An aspartate near the start of a helix stood out in this site, where it met the backbone of a binder loop. It belonged to the target, a response regulator receiver domain-containing protein from Mucilaginibacter. All structures and outcomes here were computed, and none was confirmed by experiment.

Target sequence: MHETIVIQETDADVMRALTVALELENFIICPIENCKSDYIDLIDQARPHLVMLDYRLSGDNCIDMCRAIKSRFPYLPVIAMSCNSNIHEHFDKAGFDAYIRKPFDLDLLYLIVHKYINKSEKE

Starting minibinder, 66 residues: MEELIKFLEELINSLEDESIKDAFKEAKKELEEEGVDLSPEEQIAFKKEFLRLLLIHRFAKQEKSQ

Here is the predicted structure of the unmutated complex.
């Protein structure tokens, strides 16, 4: 079984790069382009093991998305991707499990994903 | 080497940023001309390097557009 990651990112080339990088690690990627989509229904259908949200837009929409996701799926890990230098001051108040600061390299991306992804136990 | 070349072709074709596409086309041409045998580990390392360059470039543009 390959874990599924939902990623919210509006830059098509960034989304492509993240998708390919994580597929190299055998993850399945389910994209969300913006915060206006019905992301709760998408998450309910995809049943992902991790969600990554882009925290570019002042942060308020991303915080609202995180709270909505945690309200419906309380055990689903949610990671913020942010270029804001002050993300460390806000991420735990919003309910994010972790954050990764842009620009980040792939080694950090892989480390964070493997650390927080909600894996099913296999026998 | 054919696996890395195919990876680059597919990546280039999927991208929108023309400057990155042009840079990756030039890198693909150089790799084809060198003809160096790469181990499976070296090919994976090159794939990740191209993805790192793409992300760095696009993240820089994202910051400037804010």
């Amino acid at each position: 079984m390959h874990e599924t990651i939902v990623i919210q990112e509006t830059d098509a080339d960034v989304m492509r790069a993240l998708t390919v990088a994580l597929e190299l690690e055998n993850f399945i990627i389910c994209p969300i382009e913006n915060c206006k989509s019905d992301y709760i229904d998408l998450i309910d259908q995809a049943r992902p093991h991790l969600v990554m949200l882009d925290y570019r837009l002042s942060g308020d929409n991303c915080i609202d998305m995180c709270r909505a996701i945690k309200s419906r799926f309380p055990y689903l890990p949610v990671i913020a991707m942010s270029c804001n230098s002050n993300i460390h001051e806000h991420f735990d108040k919003a309910g994010f499990d972790a954050y990764i600061r842009k620009p980040f390299d792939l080694d950090l991306l892989y480390l964070i994903v493997h650390k927080y992804i909600n894996k099913s136990e296999k026998e | 080497m054919e696996e890395l070349i195919k990876f680059l072709e597919e990546l280039i074709n999927s991208l929108e940023d023309e400057s990155i596409k042009d840079a990756f086309k030039e890198a693909k041409k150089e790799l084809e001309e060198e003809g160096v045998d790469l181990s499976p580990e070296e090919q994976i390392a090159f794939k990740k390097e191209f993805l790192r360059l793409l992300l760095i470039h696009r993240f820089a543009k994202q910051e400037k557009s804010q």

That aspartate, target Asp13, accepted backbone hydrogen bonds from binder Glu16 and Asp17. Most other contacts came from the binder's third helix, which laid Leu51, Leu54, Leu55 and Phe59 across a nonpolar surface including target Val14, Ala17, Leu18 and Phe104. Around them, binder Lys48, Arg52 and Arg58 formed salt bridges with target Glu25, Asp107 and Asp11, respectively. Each trial altered the best binder so far, the incumbent, and was judged against it.

The first trial changed leucine 54 to isoleucine, and predicted binding was stronger. Leucine had rested on target Ala17, and isoleucine also reached target Asp13. Binder Arg58 settled against target Asp11, while binder Arg52 gained a salt bridge to target Asp105. Branching nearer the backbone may have fitted this spot better. Ile54 was carried forward.

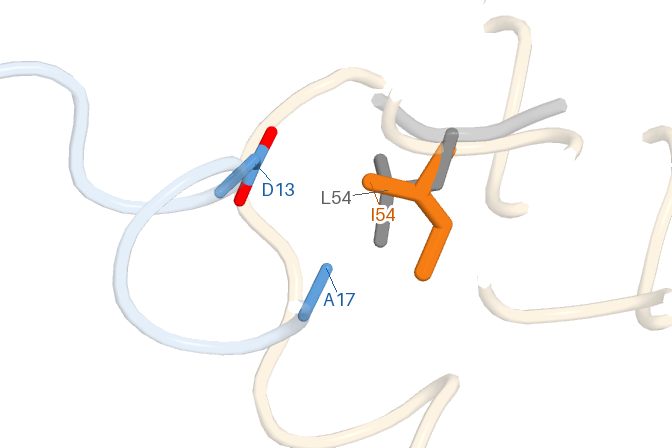
Leucine 54 to isoleucine, with the old side chain gray, the new one orange, and target Asp13 and Ala17 blue. Here and below, any dashes link polar atoms that lie close in one sampled model; the text counts only contacts that most of the models share.

Changing lysine 48 to serine, leucine 51 to glutamate, leucine 55 to methionine and arginine 58 to glutamine made predicted binding far weaker. No reliable placement emerged. The swaps removed the charges facing target Glu25 and Asp11 and put a carboxylate where leucine had covered target Ala17, Val20 and Ala21, any of which could have hurt.

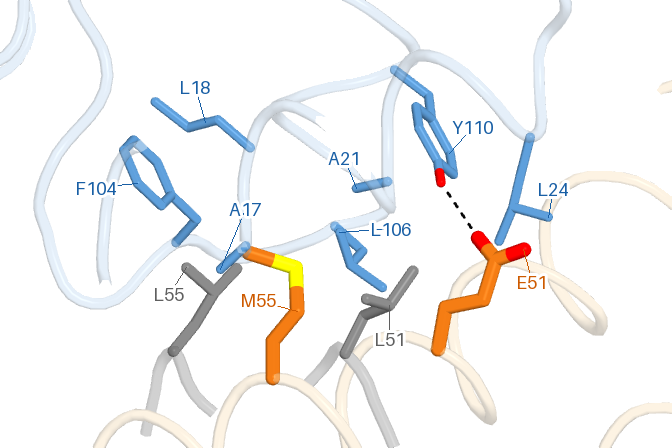
Leucine 55 to methionine and leucine 51 to glutamate, near target Ala17, Leu18, Ala21 and Leu106.

Isoleucine 20 to leucine, in the binder's second helix, left predicted binding about the same. Neither side chain made lasting contact with the target, and the incumbent stayed.

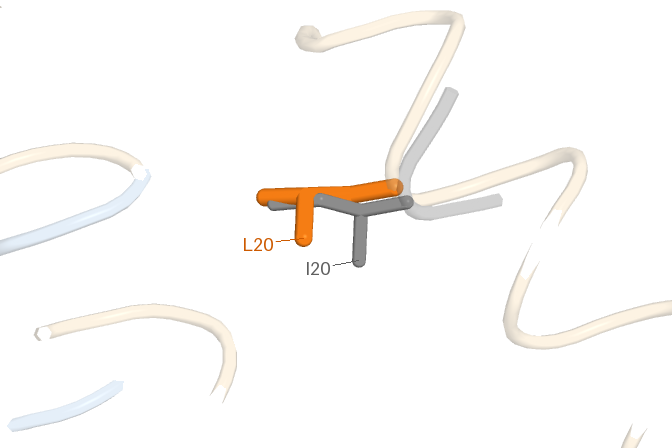
Isoleucine 20 to leucine, with no target residue near enough to draw.

With serine 14 to glutamate, leucine 51 to glutamine, arginine 58 to lysine and phenylalanine 59 to tyrosine, the design was predicted to bind more weakly. The glutamate, in the first helix, added a salt bridge to target Arg16, and the lysine paired with target Asp11 and Asp13. Glutamine and tyrosine kept their predecessors' neighbours, so the cost of polar groups on a nonpolar surface may have outweighed the new bridges.

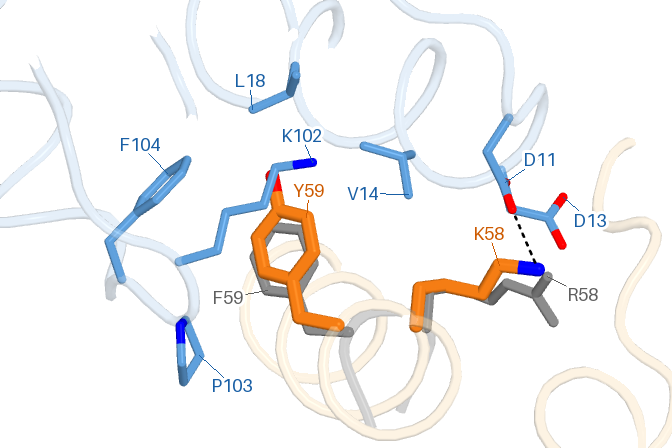
Phenylalanine 59 to tyrosine and arginine 58 to lysine, beside target Asp11, Asp13, Val14 and Phe104.

The next trial combined leucine 51 to tyrosine, arginine 52 to histidine, phenylalanine 59 to methionine and glutamine 62 to asparagine, and predicted binding was much weaker. Asparagine found a hydrogen bond to target Asp11, but tyrosine missed target Ala21 and histidine lacked the bridges to target Asp105 and Asp107. Binder Phe7 and Lys47 also left target Val20 and Leu24, perhaps displaced by the bulkier ring at position 51.

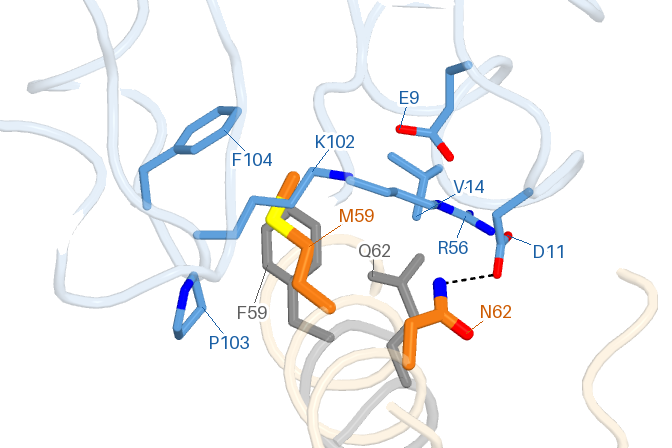
Phenylalanine 59 to methionine and glutamine 62 to asparagine, with target Glu9, Asp11, Lys102 and Phe104.

Leucine 15 to lysine, lysine 48 to phenylalanine, isoleucine 54 to histidine and phenylalanine 59 to asparagine together gave far weaker predicted binding. The binder sat differently: its residue 15 moved from target Asp13 to Leu24, Glu25 and Tyr110, while its residue 48 moved from target Glu25 to Arg16 and Ala17. Binder Asn59 held none of the phenylalanine's contacts, suggesting that the original face no longer matched the site.

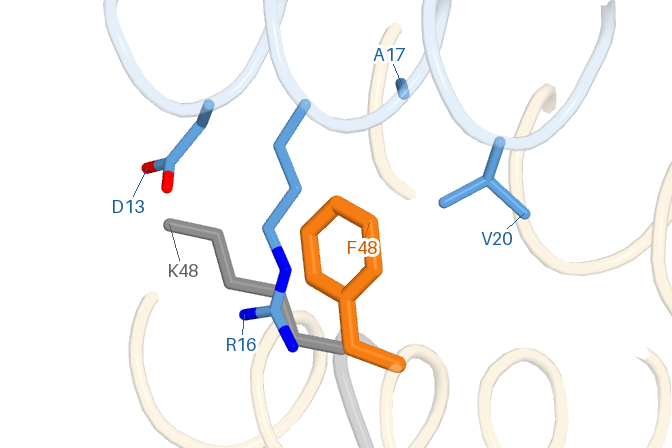
Lysine 48 to phenylalanine, with the old binder overlaid on the new pose, near target Asp13, Arg16, Ala17 and Val20.

After the single swap of glutamate 63 to proline, the binder was predicted to bind much more weakly. Neither residue touched the target consistently, yet binder Ile54 lost its packing against target Asp13, as did binder Arg58 against target Asp11. Proline cannot donate a backbone hydrogen bond and probably distorted the end of the third helix.

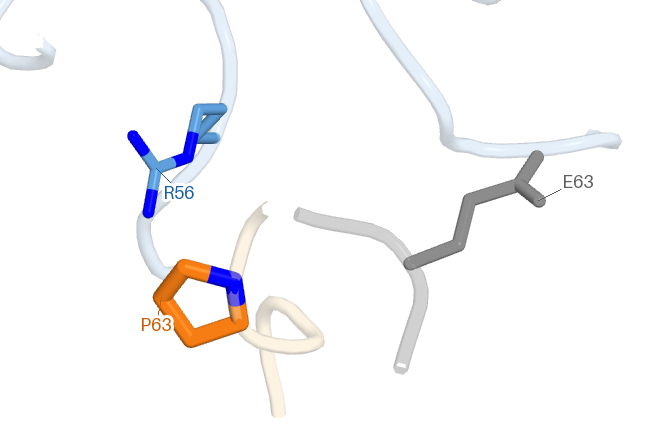
Glutamate 63 to proline, with the old binder overlaid on the new pose, beside target Arg56.

Glutamate 16 to aspartate came with isoleucine 54 to serine, arginine 58 to glutamine and glutamine 62 to aspartate, and predicted binding was far weaker. The binder's position was uncertain. Removing a positive charge and adding a negative one near target Glu9, Asp11 and Asp13 plausibly made this acidic corner repulsive.

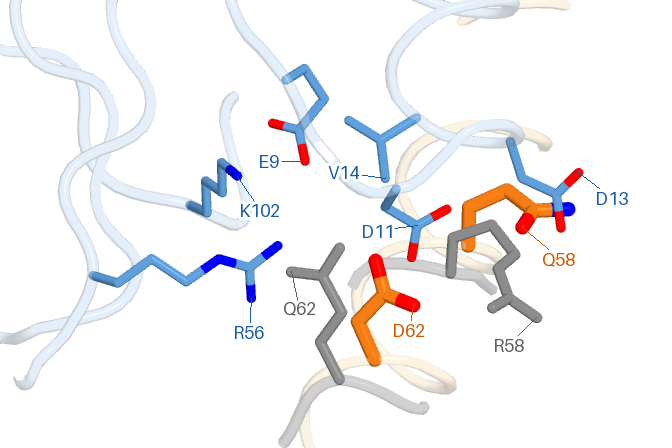
Arginine 58 to glutamine and glutamine 62 to aspartate, near target Glu9, Asp11, Asp13 and Lys102.

A design carrying leucine 15 to proline, glutamate 16 to aspartate, leucine 51 to serine and glutamine 62 to histidine was predicted to bind far more weakly. There was no trustworthy complex to inspect. Proline may have reshaped the loop facing target Asp13, and serine would cover little of the patch around target Val20.

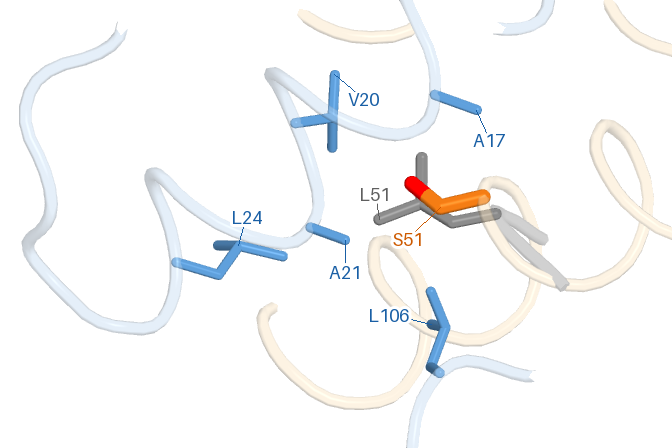
Leucine 51 to serine, opposite target Ala17, Val20 and Ala21.

Next came lysine 47 to asparagine, leucine 51 to tryptophan, arginine 58 to tyrosine and phenylalanine 59 to tyrosine, with much weaker predicted binding. The binder could not be placed with confidence. Larger rings may have crowded the target helix, and tyrosine could not replace the salt bridge to target Asp11.

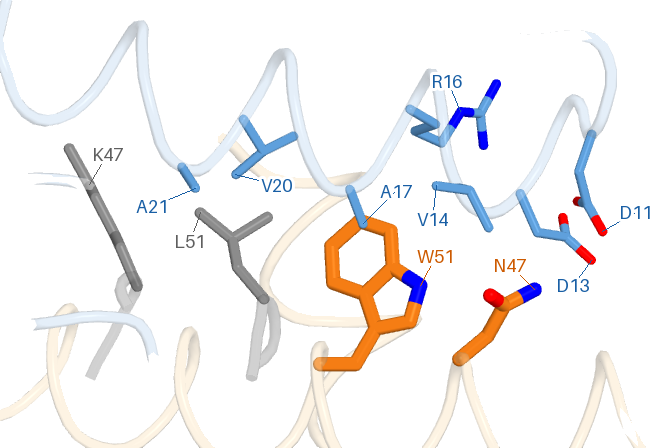
Leucine 51 to tryptophan and lysine 47 to asparagine, with target Arg16, Ala17, Val20 and Ala21.

Arginine 58 to isoleucine was tried alone, and predicted binding was far weaker. Arginine had paired with target Asp11 and lain along Asp13 and Val14, whereas isoleucine reached only Asp13. Binder Ile54 also lost target Asp13 and Ala17, and binder Leu55 lost target Val14, despite new contacts from the first helix and loop. The long, charged side chain apparently helped seat its neighbours.

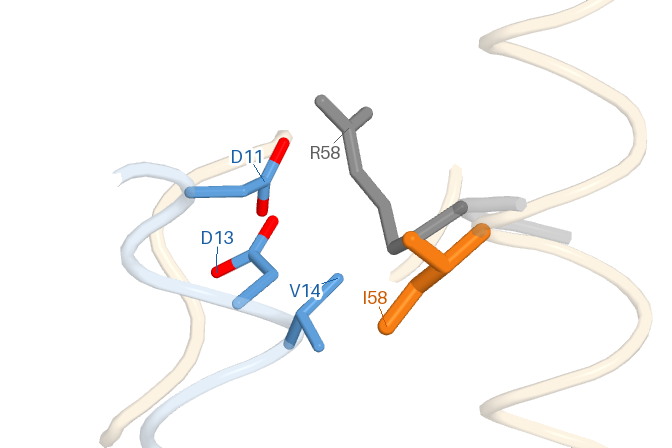
Arginine 58 to isoleucine, beside target Asp11, Asp13 and Val14.

Combining leucine 15 to phenylalanine, leucine 51 to asparagine, arginine 52 to histidine and arginine 58 to lysine left predicted binding much weaker. Phenylalanine extended onto target Arg16 and Ala17, and lysine bridged target Asp11 and Asp13. However, lysine missed target Val14, asparagine missed target Ala21, and binder Ile54 lost its contacts. Gains at the rim seemingly could not repay looser central packing.

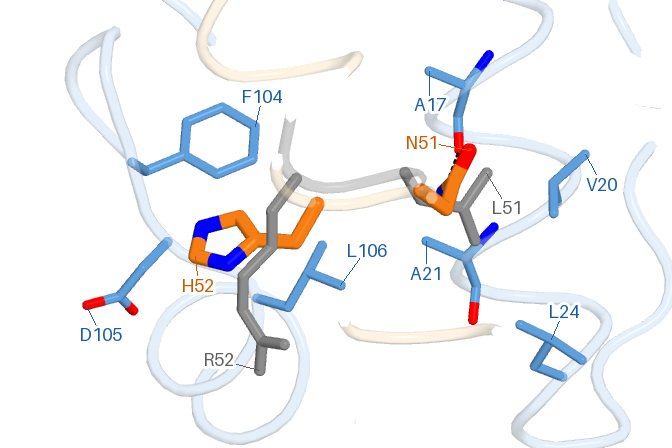
Leucine 51 to asparagine and arginine 52 to histidine, near target Ala17, Val20, Asp105 and Leu106.

When leucine 11 to tyrosine joined glutamate 16 to valine, leucine 55 to serine and phenylalanine 59 to valine, the design was predicted to bind far more weakly. No dependable arrangement resulted. Binder Leu55 and Phe59 had covered target Val14, Leu18, Pro103 and Phe104 between them, and shrinking both probably hollowed out the interface.

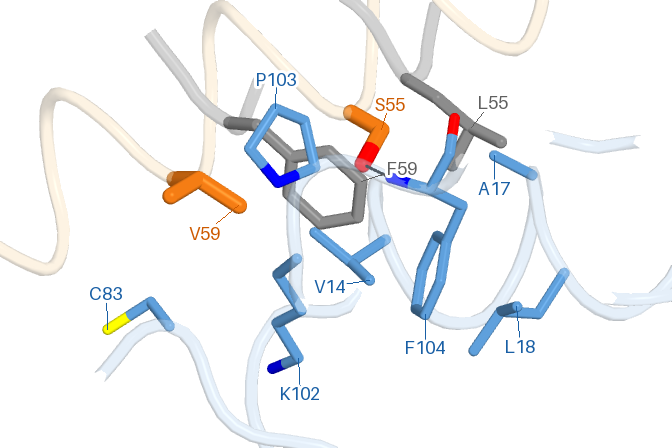
Phenylalanine 59 to valine and leucine 55 to serine, facing target Val14, Leu18, Pro103 and Phe104.

Another trial changed leucine 15 to histidine, lysine 48 to histidine, arginine 52 to isoleucine and phenylalanine 59 to tryptophan. Predicted binding was much weaker, and the complex was too uncertain to read. Losing the charge opposite target Glu25 or forcing a larger ring against target Phe104 may have contributed.

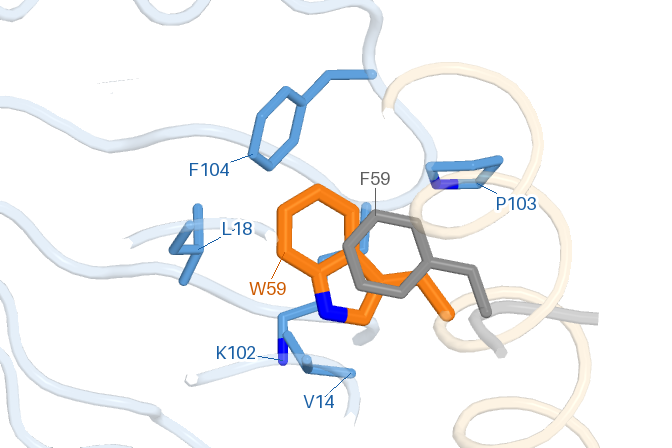
Phenylalanine 59 to tryptophan, among target Val14, Leu18, Lys102, Pro103 and Phe104.

On its own, glutamate 16 to isoleucine gave weaker predicted binding. The backbone hydrogen bond to target Asp13 survived, so the contacts did not explain the result. A side chain branched so near the backbone may have suited this binder loop poorly.

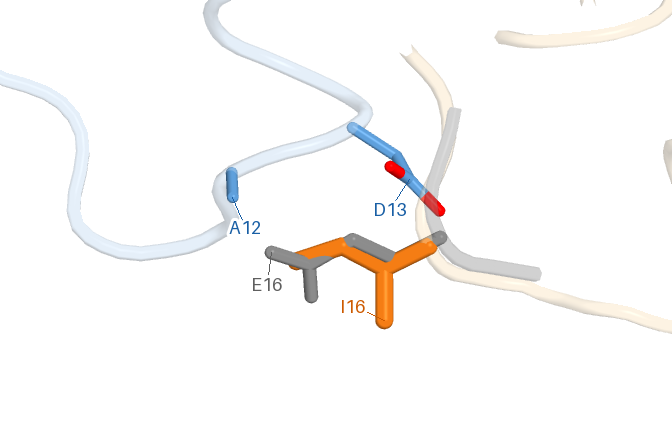
Glutamate 16 to isoleucine, next to target Ala12 and Asp13.

With arginine 52 to phenylalanine, predicted binding was essentially unchanged. The ring leaned on target Asp105, giving up the salt bridges to Asp105 and Asp107, and neither it nor binder Leu55 touched target Leu106. Those bridges apparently added little, as is common for ion pairs exposed to water. The swap was not kept.

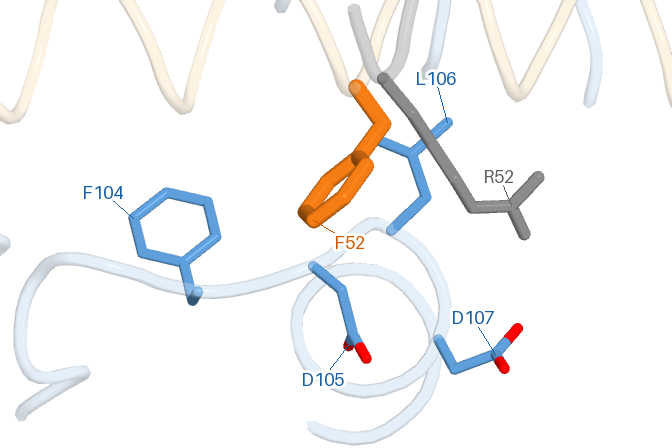
Arginine 52 to phenylalanine, by target Phe104, Asp105, Leu106 and Asp107.

Phenylalanine 7 to asparagine, glutamate 16 to histidine, phenylalanine 59 to leucine and glutamate 63 to aspartate produced a design predicted to bind much more weakly. Leucine kept the old ring's neighbours, and aspartate reached target Cys83. Asparagine, though, let go of target Val20, and histidine only grazed target Asp13, so loosening of the binder's first helix and loop may have mattered.

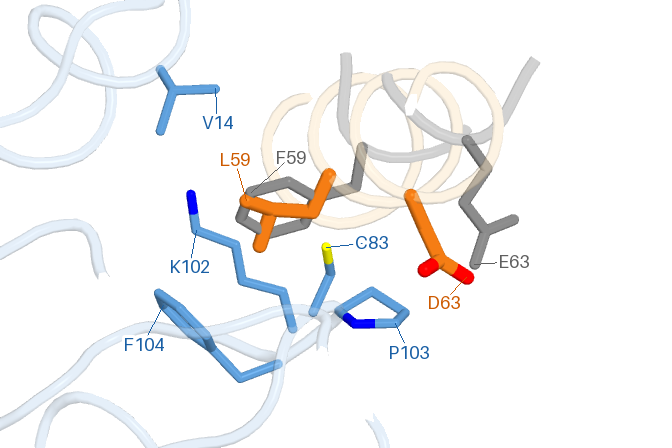
Phenylalanine 59 to leucine and glutamate 63 to aspartate, near target Val14, Cys83, Pro103 and Phe104.

Glutamate 16 to lysine, lysine 48 to arginine, isoleucine 56 to glutamine and glutamate 63 to isoleucine gave a design predicted to bind more tightly. Binder Lys16 kept the backbone hydrogen bond and now also lay against target Asp13, whose charge it complemented. Binder Ile63 made new contacts with target Cys83 and Pro103. Binder Arg48 held target Glu25 and Leu106 but lost Tyr110, while binder Gln56 stayed off the interface and Arg52 lost its contacts. Better charge matching and wider nonpolar coverage were plausible reasons, though no swap was isolated. This design became the incumbent.

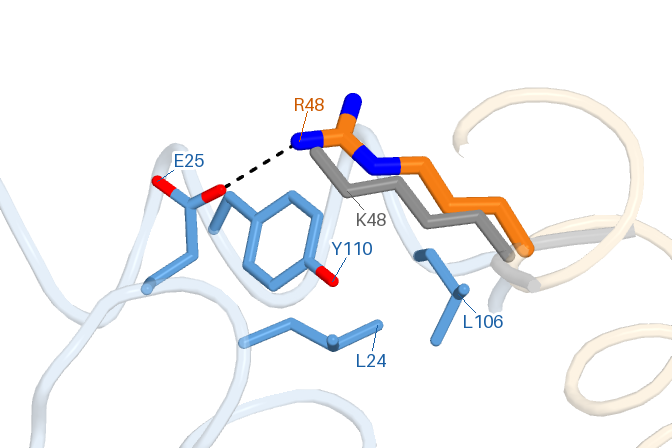
Lysine 48 to arginine, with target Leu24, Glu25, Leu106 and Tyr110.

That incumbent was the best design overall, carrying Lys16, Arg48, Ile54, Gln56 and Ile63. Its interface was modelled with confidence, and its predicted binding was stronger than the starting design's.

Final sequence: MEELIKFLEELINSLKDESIKDAFKEAKKELEEEGVDLSPEEQIAFKREFLRLILQHRFAKQIKSQ

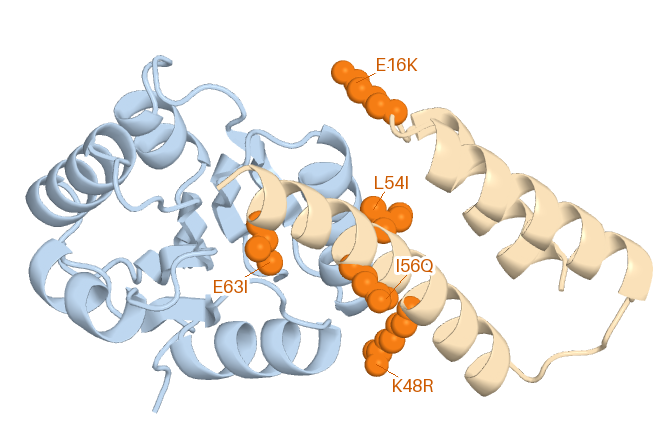
The whole final complex, with the target pale blue, the binder pale orange, and side chains that differ from the start as orange spheres.

For this target, the predictions favored a binder helix with a nonpolar middle: Leu51, Ile54 and Leu55 around target Ala17, and Phe59 between target Val14 and the loop bearing Phe104. Of these positions, only 54 was tested alone. At the acidic rim, they favored binder Arg58 against target Asp11, a positive residue at binder position 48 for target Glu25, and a loop offering its backbone to target Asp13. Lysine at binder position 16 and isoleucine at 63 were favored as part of a group, while the charge at 52 appeared dispensable. The predictions argued against proline at binder position 63, isoleucine at 16 or 58, and combinations that put polar or oversized side chains in the nonpolar middle, even when they added salt bridges elsewhere.